# Reading an antibody interface on a DUF1653 protein

A phenylalanine stands on a helix of the target, a DUF1653 domain-containing protein from Lishizhenia, with charged side chains and a stretch of β-sheet nearby. The binder is an antibody Fv, numbered sequentially along each chain.

Target: MEHKVKDFPQYRRLFNGKSYYKITSSSEFVELQQVGEKWFCYQIKAAQYFEILRLNDMLETSDLYLEIPAQEYLTIEQQIAD

Starting design: VH: QVQLQESGPGLVKPSETLSLTCTVSGGSMSGRTAHWGWIRQPPGKGLEWIGSIDSSGSTNYNPSLKSRVTISVDTSKNQFSLKMNSMTAADTAVYYCARGVLIFNYHLGPRISRNFDYWGQGTLVTVSS VL: QSALTQPPSVSGAPGQRVAISCTGSSANIGESGLVHWYQQLPRTAPKLLIYGNDQRPSGVPDRFSGSQSGTSASLVITGLQPEDEADYFCQSYEGSRDIIVFGTGTKVTVL

Co-folded model of the target and the binder:
């Protein structure tokens, strides 16, 4: 039985560990994306087709977007603030 | 880890239809940001993308092969398949199935791409009388 | 259909640097801008080596690096090792047509 998708925030990790996600609503998320050795933060309001497609997959908890504890996301976010 | 395995006959007669199946294990085919592709490689030559399908059944094909190719998916069996009509000797190749993922990169500006991050071992298909 | 153009072969001694070019068009490399690279060891399936121009999957040594400029991309191998002897393919995505385009392939020989 799938949990309701309206309990926000929700946290995901991309399967390859190169991105982390904080889903803040049914249409908005934050992406922490690794480029080289550095992490970058992007605020996404999903409006384009591929952004909506990604968000829908994140909410369905597919094999590509793994559910993680909030602390795992926060650890990466802290690296950006430093 | 996701694993892919091709299955089907290794020998096909000229003018007949090739039918291959790829079985996905160690993961599911759920979600639409993944795509499931067929790629072939004639002996000693390069890679040619045949086509891809997502979990909803939406397909895209190499325009040069589109008239003879059908790709289908059965997510309940974790399988997708290739049918290629009117086979000739020129179609002799190793056939790979592969999973691709949507690549979205905001750092370089919003850019979108697709790749293939997991490949089956490949199966040789020979077209011979 | 057109392929991305790569040199047929390059070679180097162990420890040296080799570079492999990948040339496309505004519709595939220039427009989308993200090029992927595959290593194919003898008698094996291709393996994703570099994605998104310059990202290494887990387990790929940092002696492999990629870049993109204009309608071209480059894969560089530094500190060349005997096990790097393989075929290398670039790949682009033409987003307007949802089409995958592979390069012609480059054989790397370690002398």
């Amino acid at each position: 039985m799938e949990h309701k998708v309206k309990d926000f925030p929700q946290y995901r990790r991309l399967f390859n560990g190169k991105s982390y996600y904080k889903i803040t609503s049914s249409s908005e998320f934050v992406e922490l994306q690794q480029v080289g050795e550095k992490w970058f933060c992007y605020q996404i309001k999903a409006a384009q087709y591929f952004e909506i497609l990604r968000l829908n997959d994140m909410l369905e908890t597919s094999d590509l977007y793994l559910e993680i504890p909030a602390q795992e996301y926060l650890t990466i976010e802290q690296q950006i603030a430093d | 880890q996701v694993q892919l395995q091709e299955s089907g006959p290794g020998l096909v007669k000229p003018s007949e239809t090739l039918s291959l199946t790829c079985t996905v294990s160690g993961g599911s085919m759920s979600g639409r940001t993944a795509h499931w592709g067929w790629i072939r490689q004639p002996p000693g030559k390069g890679l040619e993308w045949i086509g891809s399908i997502d979990s909803s059944g939406s397909t895209n094909y190499n325009p040069s092969l589109k008239s003879r190719v059908t790709i289908s998916v059965d997510t309940s069996k974790n399988q997708f398949s290739l049918k290629m009509n009117s086979m000739t000797a020129a179609d002799t190749a190793v056939y790979y199935c592969a999973r691709g993922v949507l690549i979205f990169n905001y750092h370089l500006g919003p850019r979108i791409s697709r790749n293939f991050d997991y490949w089956g071992q490949g199966t040789l298909v020979t077209v011979s009388s | 259909q057109s392929a991305l153009t790569q040199p047929p072969s390059v070679s180097g001694a162990p420890g040296q640097r080799v570079a492999i070019s990948c040339t496309g068009s505004s519709a595939n490399i220039g427009e989308s801008g993200l090029v992927h690279w595959y290593q194919q060891l003898p008698r094996t399936a291709p393996k994703l080596l570099i994605y998104g121009n310059d990202q290494r999957p887990s387990g790929v040594p940092d002696r492999f690096s990629g870049s993109q400029s204009g309608t071209s991309a480059s894969l560089v191998i530094t500190g060349l090792q005997p096990e790097d002897e393989a075929d290398y393919f670039c790949q682009s995505y033409e987003g307007s047509r949802d089409i995958i385009v592979f390069g012609t392939g480059t054989k790397v020989t370690v002398l």

All structures and outcomes here are computed predictions, unverified by experiment. Each trial is compared with the reference, the best design up to that point.

## Trial 1

Would you expect heavy-chain T33R+R114I+D117M to destabilise the complex?

Yes, it is likely much less stable. Heavy-chain Thr33, in CDR-H1, nestles against target Leu53, Arg54 and Asp57, hydrogen-bonding to the aspartate. Arginine may be too long here, but the variant cannot be placed reliably, so the cause is uncertain.

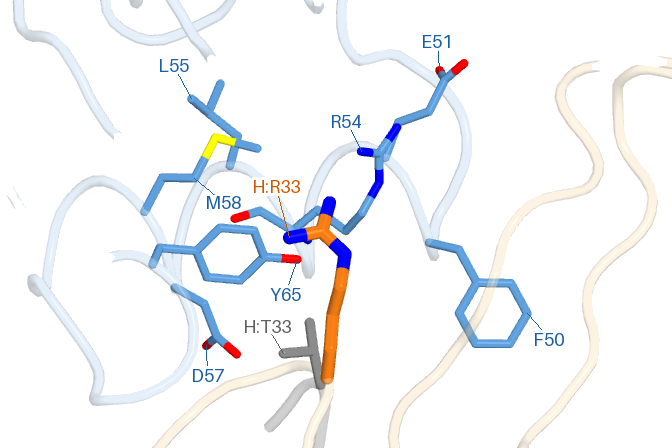
Heavy-chain T33R on the reference pose near target Arg54 and Asp57, with the old side chain gray, the new orange and the target blue. Dashes in these pictures mark polar contacts in a single prediction; only those that persist from model to model count as bonds in the text.

## Trial 2

Is heavy-chain L102T+N105L+Y106R an affinity-gaining change?

Yes, predicted affinity improves, making this the reference. In CDR-H3, Arg106 keeps the tyrosine's packing against target Tyr42 and Ile44, turns its hydrogen bond with Glu51 into a salt bridge, and adds a backbone bond to Gln33. That charge pairing plausibly helps, though it is not tested alone. Heavy-chain Leu105 only grazes the target, and Thr102 loosens contact with target Phe50 while heavy-chain Arg114 settles against it.

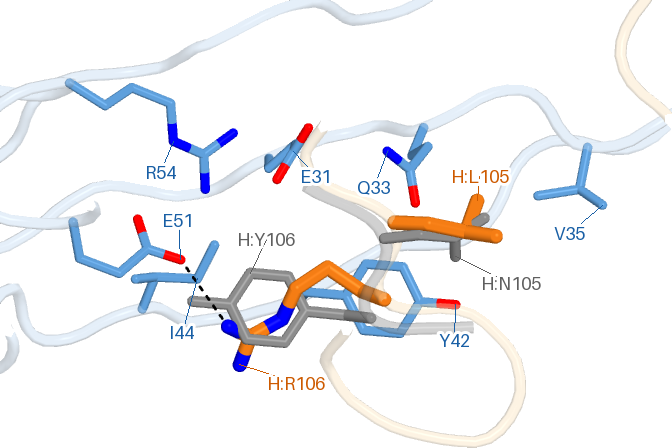
Heavy-chain Y106R and N105L beside target Gln33, Val35, Tyr42, Ile44 and Glu51.

## Trial 3

How does heavy-chain G27N+S28R+G31M change affinity?

It probably lowers it sharply. Heavy-chain Ser28 hydrogen-bonds to target Asp63, and both glycines lie close to the target. Giving them side chains may crowd or reshape CDR-H1, but no dependable pose shows this.

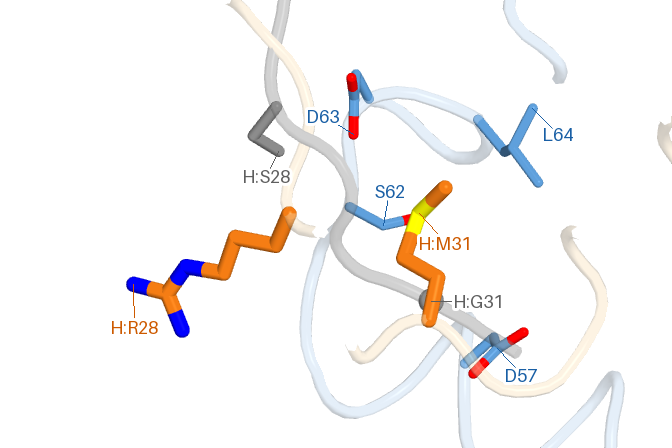
Heavy-chain G31M and S28R near target Asp57, Ser62 and Asp63.

## Trial 4

What happens to predicted affinity with heavy-chain V101F+F104V+H107V?

It falls steeply, and the binding geometry is unresolved. Three CDR-H3 contacts change at once: Val101 with target Phe15 and Leu64, Phe104 with target Phe50, Glu51 and Arg54, and His107 with the target's sheet. Their effects cannot be separated.

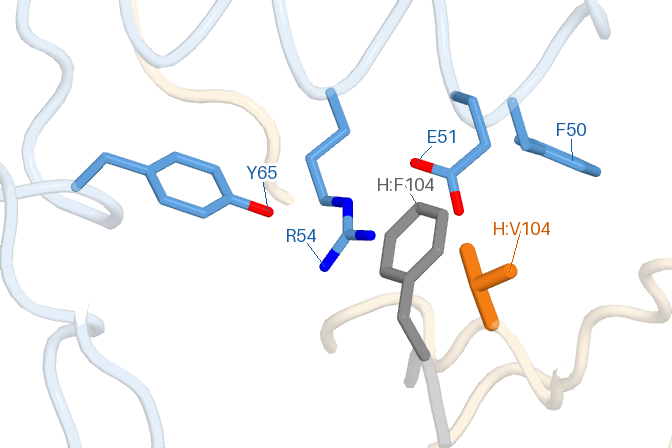
Heavy-chain F104V on the reference pose, beside target Phe50, Glu51 and Arg54.

## Trial 5

Is heavy-chain V101I+F104A+R106I expected to increase affinity?

No; a large decrease is expected. Heavy-chain Ala104 keeps the backbone bond to target Gln33 but no longer reaches the helix. Ile106 still meets the sheet but cannot pair with target Glu51, and Ile101 loses target Leu64. Leaving Glu51 without either partner may be costly.

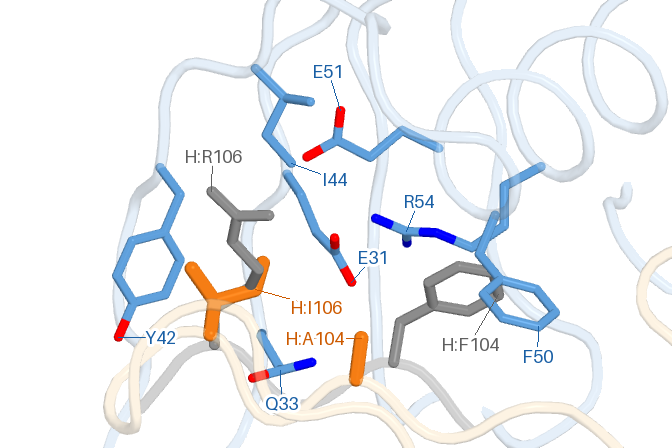
Heavy-chain R106I and F104A among target Gln33, Tyr42, Phe50 and Glu51.

## Trial 6

Would you expect heavy-chain S28N+R99P+L105K to destabilise the complex?

Yes, severe destabilisation is likely. Heavy-chain Ser28 bonds to target Asp63, whereas Arg99 and Leu105 make only glancing contact. Proline could distort the base of CDR-H3, although the model offers no trustworthy arrangement to check.

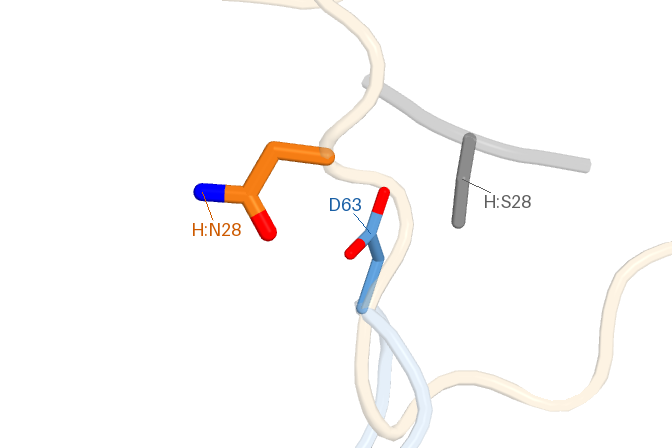
Heavy-chain S28N on the reference pose, next to target Asp63.

## Trial 7

Does heavy-chain T33Y+R114F with light-chain Y51W gain affinity?

No, predicted affinity drops heavily, with no convincing pose. Aromatic rings replace heavy-chain Thr33 against the helix and Arg114 against target Phe50, while light-chain Tyr51 gives up the hydroxyl suited to bonding with target Asn16. Crowding at position 33 is again a possibility.

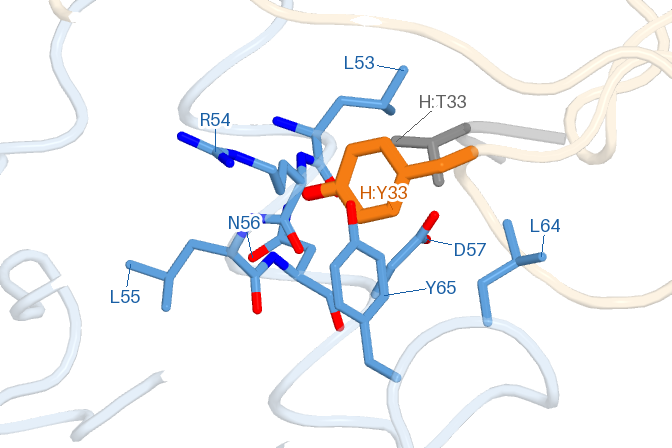
Heavy-chain T33Y on the reference pose, near target Leu53, Arg54 and Asp57.

## Trial 8

How does heavy-chain R32K+T102A+D117R change affinity?

It probably lowers it greatly. Heavy-chain Lys32 preserves the arginine's contact with target Leu53 and backbone bond to Asp57. Positions 102 and 117 lose only faint contacts, and heavy-chain Arg99 gains a salt bridge to target Asp63. These contacts do not explain the loss.

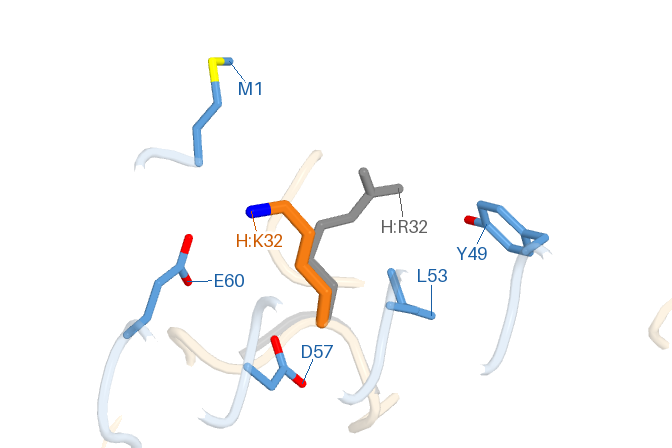
Heavy-chain R32K beside target Tyr49, Leu53 and Asp57.

## Trial 9

What happens to predicted affinity with heavy-chain G27R+R106S+I112R?

It falls a long way, and the variant's placement is uncertain. Serine cannot reproduce the salt bridge from heavy-chain Arg106 to target Glu51, and a charge replaces the hydrophobic Ile112 against target Phe50. Either could hurt, as could losing heavy-chain Gly27.

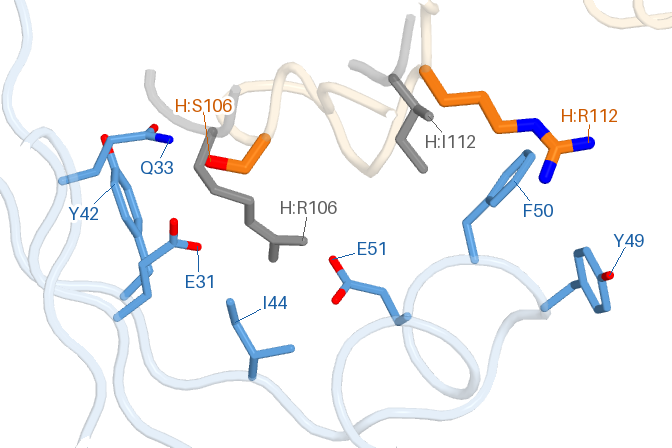
Heavy-chain R106S and I112R on the reference pose, near target Tyr42, Phe50 and Glu51.

## Trial 10

Is heavy-chain S28R+V101Y with light-chain Y93L expected to increase affinity?

No; little change is expected, and the reference stays. Heavy-chain Arg28 forms a salt bridge with target Asp63, and Tyr101 adds a hydrogen bond to target Asn16 while keeping Phe15 and Leu64. However, light-chain Leu93 and heavy-chain Arg114 lose hold of target Phe50, and heavy-chain Phe104 leaves Glu51. Gains and losses may cancel. Since S28R is tolerated here, it probably does not explain trial 3 alone.

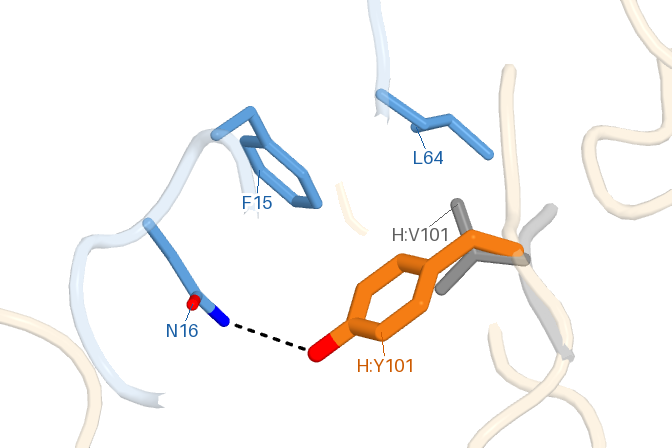
Heavy-chain V101Y beside target Phe15, Asn16 and Leu64.

## Trial 11

Would you expect heavy-chain R32W+T33F with light-chain Y51R to destabilise the complex?

Yes, it is likely far weaker, and no clear pose emerges. Heavy-chain Arg32 and Thr33 both make backbone bonds to target Asp57, a close approach that two large rings may prevent. The light-chain contact with target Asn16 is also at stake.

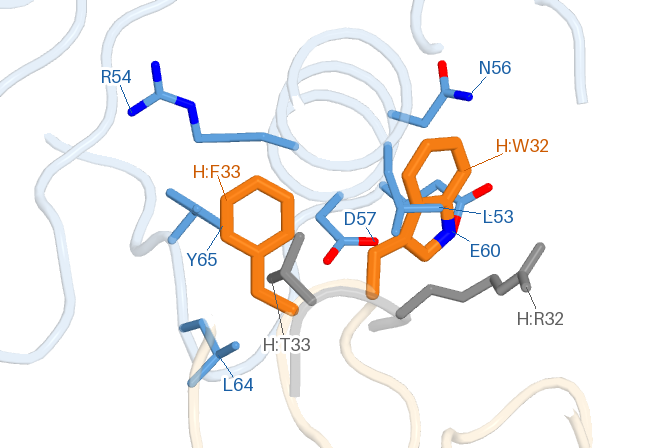
Heavy-chain T33F and R32W on the reference pose, near target Leu53, Arg54 and Asp57.

## Trial 12

Is heavy-chain F104R+D117G with light-chain Y93F an affinity-gaining change?

No, it greatly reduces predicted affinity. The ring of heavy-chain Phe104 rests against target Arg54, which could repel an arginine. The other two positions have only marginal contacts, but without a reliable structure they cannot be cleared.

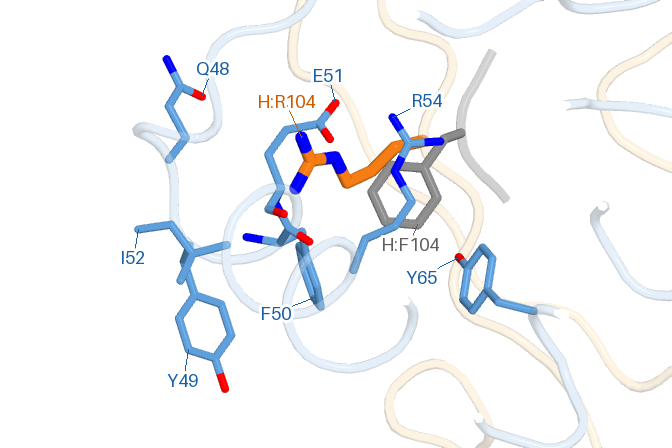
Heavy-chain F104R on the reference pose, beside target Phe50, Glu51 and Arg54.

## Trial 13

How does heavy-chain R32G+F104L+L105N change affinity?

It probably lowers it drastically, and the model cannot settle on a pose. Glycine removes the side chain lying against target Leu53, while leucine offers neither a flat ring nor a polar group to target Glu51 and Arg54. Heavy-chain Asn105 simply restores the starting residue.

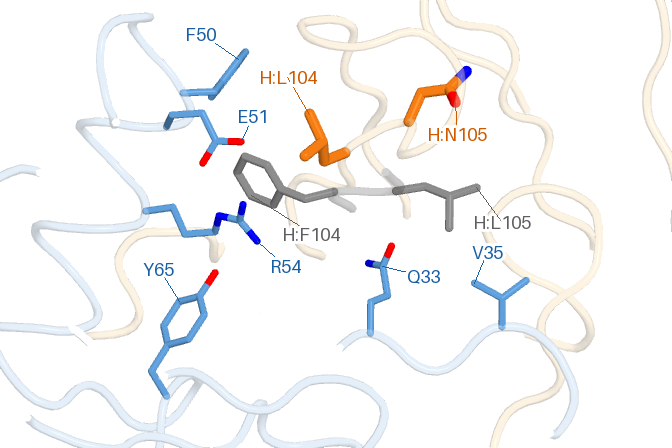
Heavy-chain F104L and L105N on the reference pose, near target Gln33, Val35 and Phe50.

## Trial 14

What happens to predicted affinity with heavy-chain R99V+F104Q and light-chain Q55H?

It falls sharply, and the antibody shifts. Heavy-chain Gln104 retains the backbone bond to target Gln33 but loses the ring's helix contacts, and heavy-chain Arg114 leaves target Phe50. New contacts from heavy-chain Val99 to target Phe15 and light-chain His55 to target Val35 apparently do not compensate.

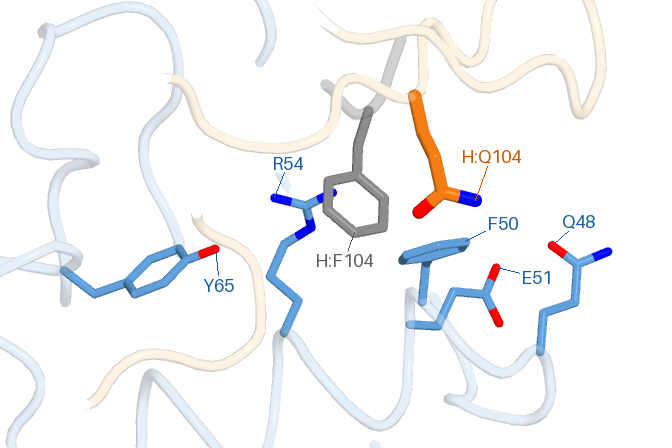
Heavy-chain F104Q beside target Phe50, Glu51 and Arg54.

## Trial 15

Is heavy-chain S28K+F104T with light-chain Y51E expected to increase affinity?

Yes, an increase is expected, and this becomes the reference. Heavy-chain Thr104 trades ring packing for hydrogen bonds to target Glu51 and Arg54. A short side chain bearing a hydroxyl may suit this charged pair, since the similarly shaped valine and the longer glutamine both appear in poor variants.

Heavy-chain Thr102 now meets target Phe50 and bonds to Arg54 through its backbone, while heavy-chain Lys28 keeps the backbone bond to target Asp63. Light-chain Glu51 loses the tyrosine's bond to target Asn16. No single replacement can be credited.

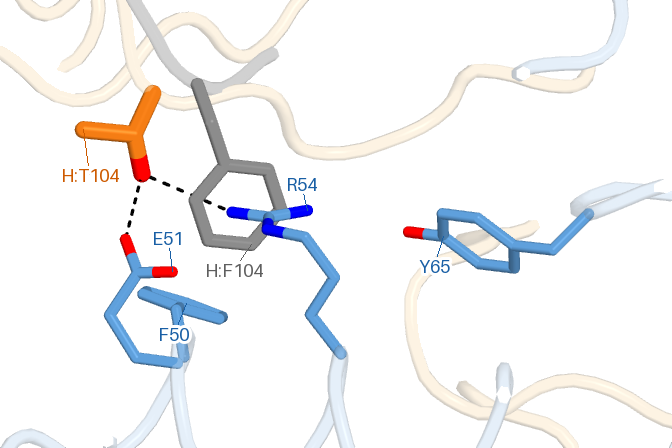
Heavy-chain F104T beside target Phe50, Glu51 and Arg54.

## What does this target want from a binder?

The best design carries heavy-chain S28K+L102T+F104T+N105L+Y106R and light-chain Y51E. It is predicted to bind far better than the start, with a confidently modelled interface.

Final design: VH: QVQLQESGPGLVKPSETLSLTCTVSGGKMSGRTAHWGWIRQPPGKGLEWIGSIDSSGSTNYNPSLKSRVTISVDTSKNQFSLKMNSMTAADTAVYYCARGVTITLRHLGPRISRNFDYWGQGTLVTVSS VL: QSALTQPPSVSGAPGQRVAISCTGSSANIGESGLVHWYQQLPRTAPKLLIEGNDQRPSGVPDRFSGSQSGTSASLVITGLQPEDEADYFCQSYEGSRDIIVFGTGTKVTVL

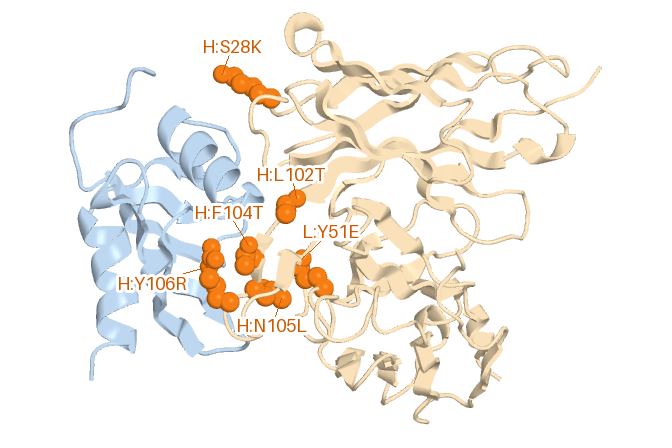
The final complex, with the target pale blue, the binder pale orange and side chains that differ from the start as orange spheres.

The predictions favor a CDR-H3 that serves both helix and sheet. Heavy-chain Arg106 supplies a long, positive side chain that lies across target Tyr42 and Ile44 and pairs with Glu31 and Glu51, despite the nearby Arg54. Heavy-chain Thr104 supplies a compact hydrogen-bonding one, and both bond to target Gln33 through the backbone. Heavy-chain Thr102, Ile112 and Arg114 cover target Phe50 with their nonpolar parts, while heavy-chain Val101, Ile103 and His107 meet target Phe15, Leu14 and Val35 respectively.

In CDR-H1, they favor arginine at 32 and a small threonine at 33 against target Leu53 and Asp57. Position 28 accepts serine, arginine or lysine beside target Asp63.

They disfavor bulky residues at heavy-chain 33, loss of the charge at 106, replacement of the CDR-H1 glycines, and side chains at 104 that engage neither target Glu51 nor Arg54. Every trial combines several replacements, so these preferences remain inferences.